We began with a nanobody that lay across a patch of strands and helices on a universal stress protein from Methanobacteriales. All structures and outcomes here were computed, and none was checked by experiment.

The target: MFNTIMVPTDGSEYSQKAEDTALALAKKLDSTVVAVHIIDEKLIYPYEVLEEEGKSILHKVQEKGEEIGVKVDEILIVGSPTNDMAKITEKAGADLVVMSTHGKTGLERLIMGSVAESALKKIPVPVLLVKKG

The starting nanobody: EVQLVESGGGLVQPGRSLTLSCAASGFNVGIHNMGWYRQAPGKQRELVAAIMRRSTKYADSVKGRFTISRDNAKNSIYLQMNSLRPEDTALYYCARGFFVENRDDFDYWGQGTQVTVSS

Folding the sequences together gives this model.
Amino acid sequence: MFNTIMVPTDGSEYSQKAEDTALALAKKLDSTVVAVHIIDEKLIYPYEVLEEEGKSILHKVQEKGEEIGVKVDEILIVGSPTNDMAKITEKAGADLVVMSTHGKTGLERLIMGSVAESALKKIPVPVLLVKKG
Amino acid sequence: EVQLVESGGGLVQPGRSLTLSCAASGFNVGIHNMGWYRQAPGKQRELVAAIMRRSTKYADSVKGRFTISRDNAKNSIYLQMNSLRPEDTALYYCARGFFVENRDDFDYWGQGTQVTVSS
């Protein structure tokens, strides 16, 4: 059944709801969670800052899992949120993806919604969408 | 539209040197883990060298002889191969990784350039 649950996260309040859903489900199913953060390869911002931020985001998910006895593996990726989600799902060994329909940035209302829809078309396993409202 | 184009392969005598080049387009080599793999006839593909943001990694069989480097201005990586041996004969591939840490998992490959070391 769902033994490995992947949760893509950008650290936003929307992604945190997806994290909490994935963790609660993993607890009930005795599953492992794989938290994934994608550093957008098109960003020019200092990579060390983006890497440190990404590690912090993932570590917080692991800490939440530890509090409830759920194993969380952390995966940090440089790539494309739109194009690489299917490949990441395969590399994570996931049989369920839990993701938010929205994320954060200056344009996140429209861009992150479009990313979630695009990612759905490419993901080869069941997807549980966590909506904002 | 990610492309990796290897060049610089050829036929060389044992003990000589070659420099392989890999020109990348569609992404920045400076922010990805990059690597060189090789595959000899009838053998499995093996990691030769990898370059990460803070470190490099080499197969034991090439340590001290091969050097991987990166030139961000040319969006390219290189493999300097010194003291070549017949067992270095292989098709050499440039590869791009997705993972930031502790991973030799490379998911995008070039077409390869042949290196043949023979007397």

Numbering runs sequentially along each chain, without an antibody scheme. In the binder's CDR3, F98 and V100 made backbone hydrogen bonds with V78 and L76 of a target strand. CDR1 rested against target E41, Y47 and V78, while the CDR2 arginines paired with E51 on a target helix. Each step modified the best design so far, which we will call the reference.

Step one was R53->G + V100->W + R103->P. R53 had contacted target Y47 and E51, V100 had lain against target E51, L76 and I77, and R103 had grazed target I75. Predicted binding was reduced. The variant could not be placed reliably, so its contacts offered no explanation.

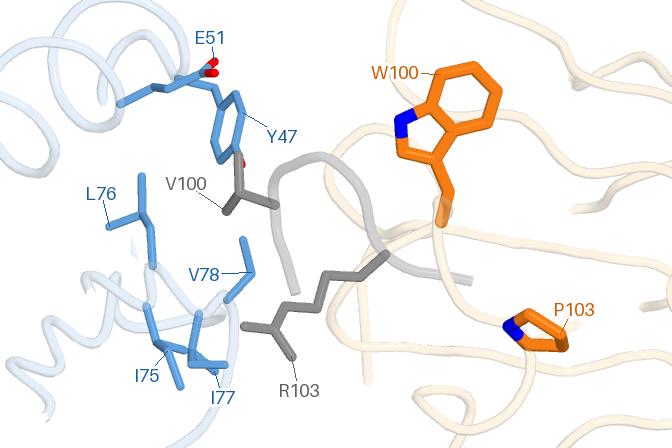
V100->W and R103->P overlaid on the earlier pose, with old side chains gray, new ones orange, and target Y47, E51 and I75 to V78 blue. Only one of the repeated predictions is pictured each time, with dashes for its possible hydrogen bonds; the text follows the consensus of the predictions, so the two can differ.

Step two, H32->N, changed a CDR1 histidine that hydrogen-bonded to target E41 and leaned on V78. The calculation strongly favored it, and it became the reference. N32 hydrogen-bonded to the backbone of target V78, while binder F106 and Y108 gained bonds to target K91 and D84. The smaller amide probably fitted the strand more comfortably.

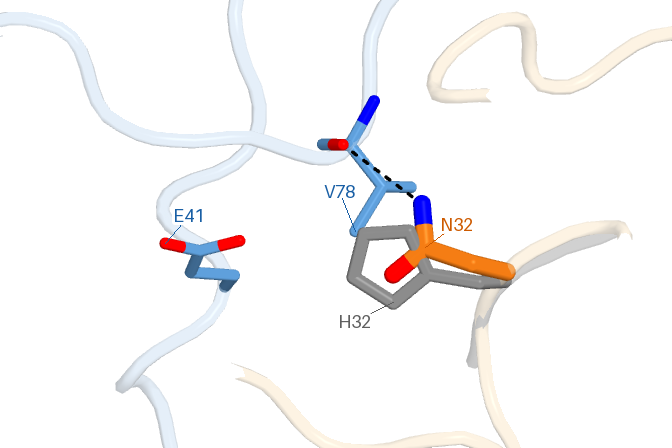
H32->N beside target E41 and V78.

Step three was R54->Y in CDR2, where the arginine now formed a salt bridge with target E48. Predicted binding was essentially unchanged, and the reference stayed. Tyrosine only brushed E48, suggesting that the bridge contributed little.

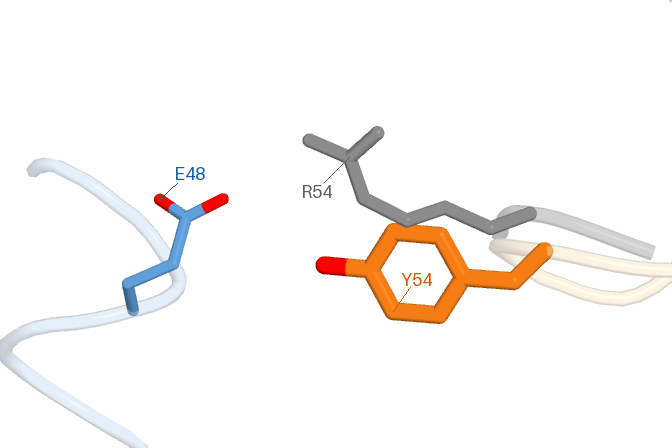
R54->Y beside target E48.

Step four combined R53->G + R96->K + F98->L. R53 had paired with target E48 and E51, R96 with target E41 and D84, and F98 had sat between target I77 and the helix bearing D84, K87, I88 and K91. This variant far outperformed the reference in silico and replaced it. G53 made little contact, K96 kept the E41 bridge, and L98 kept the strand pairing. In CDR1, N28 gained a backbone bond to target E41 and I31 reached target L43, although N32 lost its bond to V78. Smaller side chains may have let CDR1 settle against the target loop, but no mutation could be credited alone.

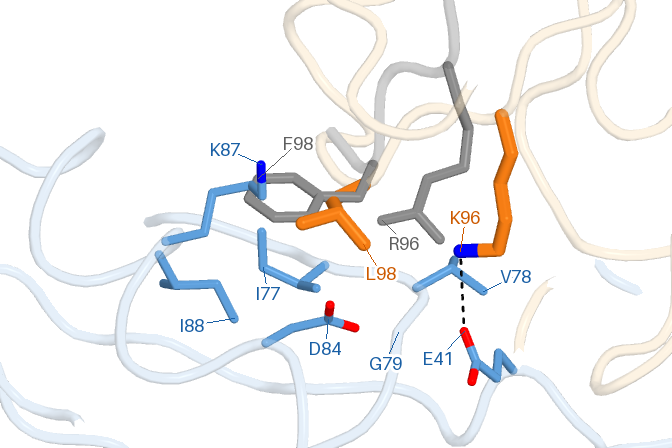
F98->L and R96->K among target E41, I77, V78, D84 and K87.

Step five tried G26->E + M52->Y + D107->S. G26 had skimmed target E41 and K42, M52 had rested on target Y47, and D107 had touched target K87 and paired with K91. The calculation showed no real preference, so none was kept. E26 paired with target K42 and Y52 hydrogen-bonded to target E51, while S107 gave up the K91 bridge. Gains and losses may have cancelled.

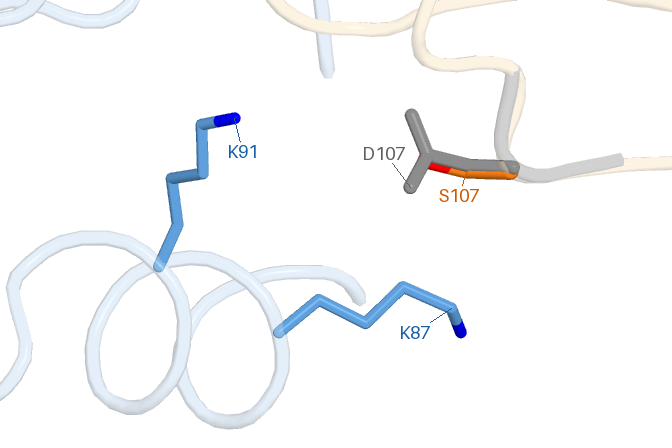
D107->S near target K87 and K91.

Step six was N28->T + R103->P + F106->Y. N28 had bonded to the target backbone at E41 and L43, R103 had paired with target E51, and F106 had grazed target K91. Predicted binding fell sharply. T28 scarcely reached E41, P103 and Y106 offered little or no contact, and binder L98 lost its strand bond. Losing the asparagine's hold on the loop was a plausible cause, though proline might also have distorted CDR3.

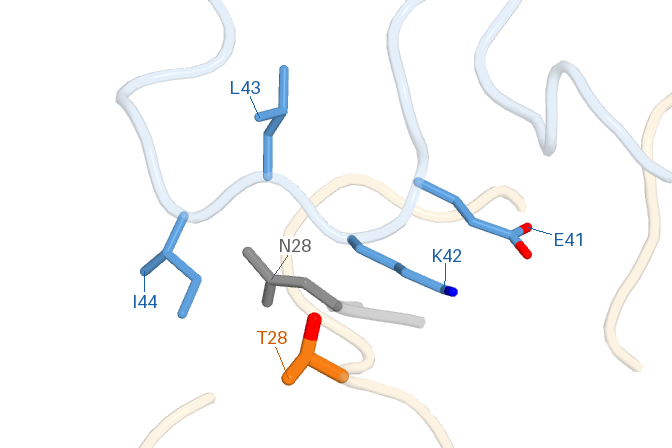
N28->T beside target E41, K42, L43 and I44.

Step seven, F99->D, replaced a CDR3 ring that lay on target I75, I77 and K91. The variant performed about equally in silico and was set aside. Aspartate made only glancing contact, but binder L98 now reached target K91, and V100 reached target Y47 and V78, perhaps compensating.

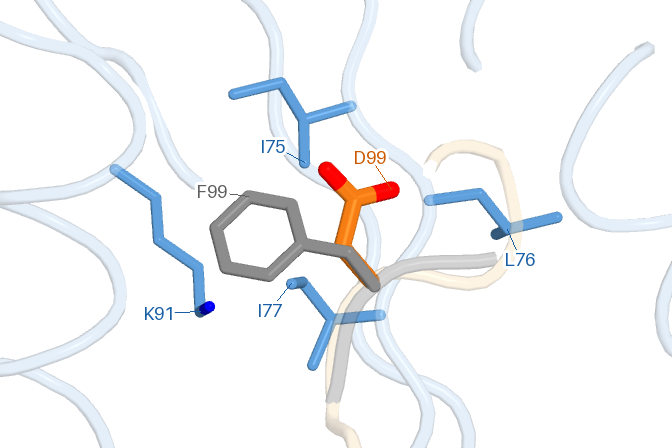
F99->D near target I75, L76, I77 and K91.

Step eight brought N33->R + G53->R + R54->G. N33 had no lasting contact, G53 had brushed target Y47 and E48, and R54 had held target E48 through both backbone and side chain. The calculation disfavored the combination. R53 leaned on Y47, but R33 and G54 found no steady partner, and CDR3 lost its bridges to target E51 and K55. The hold on that helix had probably loosened.

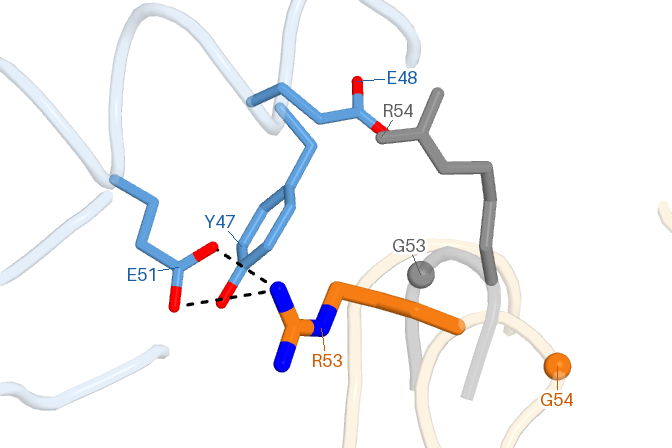
G53->R and R54->G beside target Y47, E48 and E51.

Step nine was G26->N, at a glycine just within reach of target E41 and K42. Predicted binding hardly moved, and glycine stayed. Asparagine touched the same residues just as lightly, as one might expect at the rim of an interface.

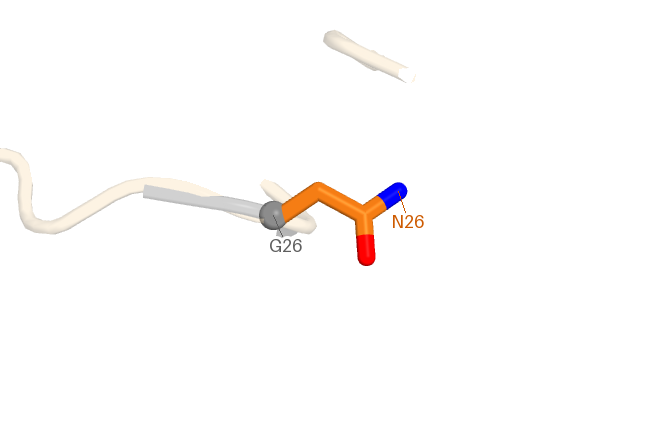
G26->N, with no target residue near enough to draw.

Step ten, I31->E, changed a CDR1 side chain nestled among target E41, L43, Y47, L50 and V78. It was predicted to diminish binding greatly. E31 made no steady contact, the nanobody shifted, and binder F27 and N28 lost contacts with the target loop. A mostly hydrophobic pocket bordered by a glutamate was probably a poor home for a negative charge.

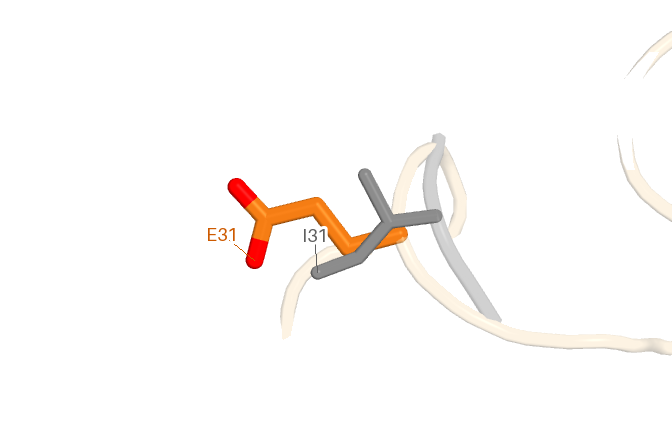
I31->E, with the old binder overlaid on the new pose and no target residue near enough to draw.

Step eleven combined N33->R + F99->D + E101->D. N33 lacked a steady partner, F99 lay on target I75, I77 and K91, and E101 paired with target K55 near the like-charged E51. Predicted binding improved, and all three mutations entered the reference. R33 still had no steady contact, D99 skimmed the strand, and D101 kept the same neighbors. Since F99->D alone had been neutral, the gain presumably involved one or both of the others, but the contacts did not show how.

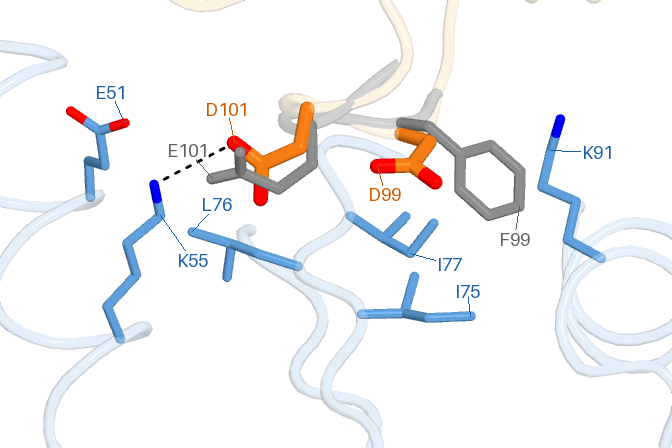
F99->D and E101->D near target E51, K55, I75 to I77 and K91.

Step twelve was F27->N, replacing a CDR1 ring that rested on target E41. It underperformed badly in silico. The pose moved, the N27 backbone bonded to target N83, and binder N28 lost its contacts along target E41 to L43. The ring had probably helped hold CDR1 in shape for that loop.

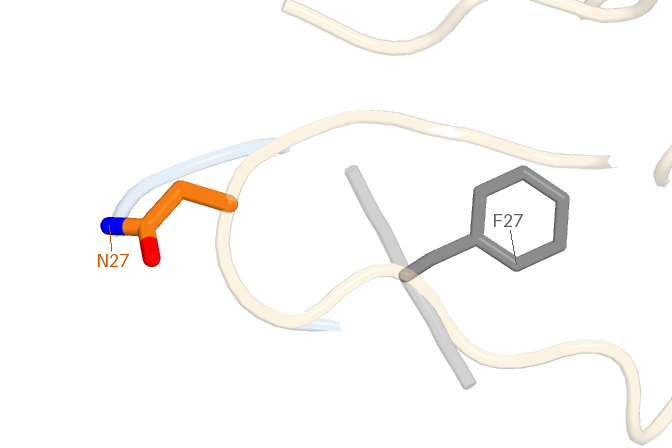
F27->N, with the old binder overlaid on the new pose and no target residue within drawing range.

Step thirteen tried N32->R + G97->Y + D101->Y. N32 by now bonded to the backbone of target E41, G97 grazed target V78, and D101 paired with target K55. The calculation strongly disfavored this set. R32 kept the bond, Y97 still only grazed V78, and Y101 traded the bridge for packing against target K55 and L76. The nanobody shifted and its F27 and N28 lost loop contacts, possibly because of the added bulk.

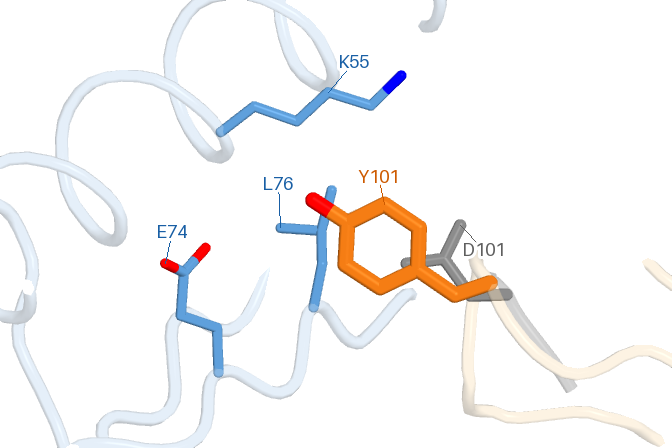
D101->Y beside target K55, E74 and L76.

Step fourteen was I31->V + R54->H + Y108->N. I31 had filled its pocket, R54 had held target E48, and Y108 had packed against and hydrogen-bonded to target D84. Predicted binding was greatly reduced. H54 preserved the E48 contacts, but V31 touched only target E41, and N108 had no steady partner. The shortened side chains at 31 and 108 were therefore the likelier causes.

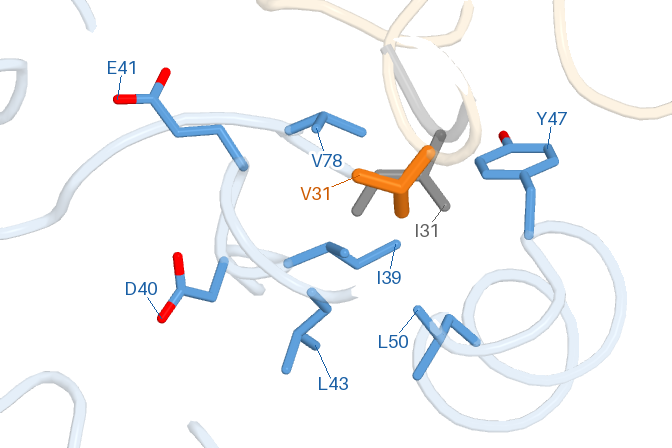
I31->V among target E41, L43, Y47, L50 and V78.

Step fifteen brought L98->S + D101->E + D107->E. L98 had sat among target I77, D84, K87 and K91, while the aspartates paired with target K55 and K91. The variant fell far behind the reference in silico. No dependable pose emerged, so blaming the loss of leucine's hydrophobic packing remained a guess.

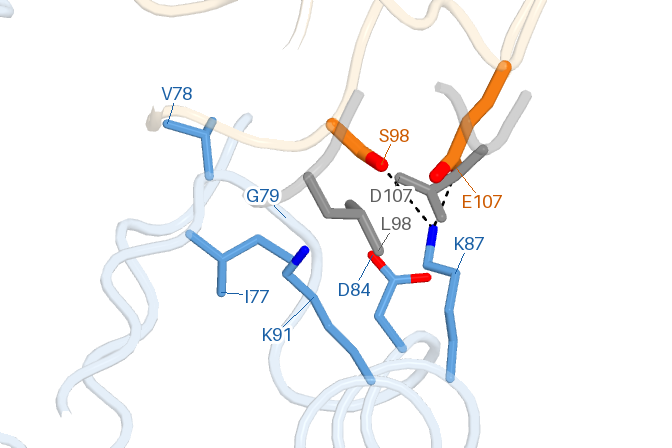
L98->S and D107->E with target I77, V78, D84, K87 and K91.

Step sixteen combined N32->M + V100->I + Y108->R. N32 had bonded to target E41, V100 had contacted target Y47 and L76, and Y108 had held target D84. These were predicted to diminish binding severely. M32 lay on target E41 and V78, and R108 paired with D84, but I100 moved over to target I77, I88 and K91. The strand bonds and the bridge to target K55 disappeared, suggesting that CDR3 had slipped out of register.

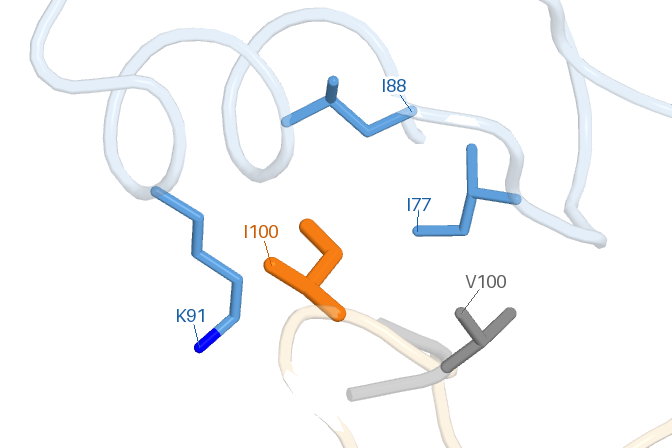
V100->I near target I77, I88 and K91, with the old binder overlaid on the new pose.

The best design was thus the one from step eleven, carrying H32->N + N33->R + R53->G + R96->K + F98->L + F99->D + E101->D. It far outperformed the starting nanobody in silico.

Its sequence: EVQLVESGGGLVQPGRSLTLSCAASGFNVGINRMGWYRQAPGKQRELVAAIMGRSTKYADSVKGRFTISRDNAKNSIYLQMNSLRPEDTALYYCAKGLDVDNRDDFDYWGQGTQVTVSS

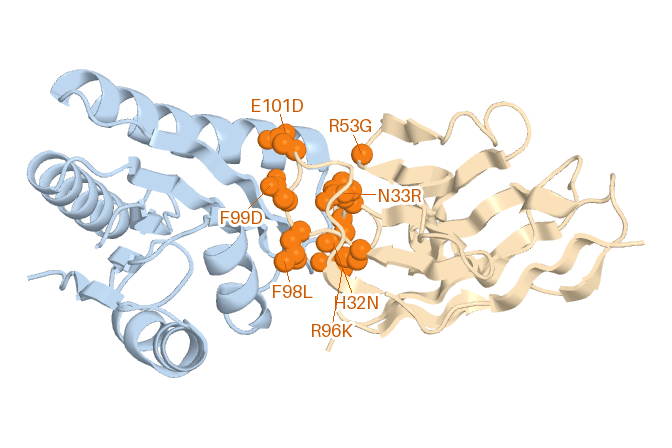
The final complex, with the target pale blue, the binder pale orange and the mutated side chains as orange spheres.

What, then, did this target want? The predictions favored two anchors. In CDR1, isoleucine at 31 filled the pocket of target L43, Y47, L50 and V78, supported by an aromatic ring at 27 and by asparagines at 28 and 32 that bonded to the target backbone. In CDR3, leucine at 98 and valine at 100 paired with the target strand. Around these, binder K96 met target E41, binder Y108 met target D84, and binder aspartates faced target K55 and K91, though none of these pairings was tested alone.

Binder positions 26, 54 and 99 tolerated the single mutations tried. The calculations argued against a negative charge at 31 or losing the ring at 27 and, less certainly because those mutations came in groups, against bulk at 32 or 100, a small polar residue at 98, and proline at 103.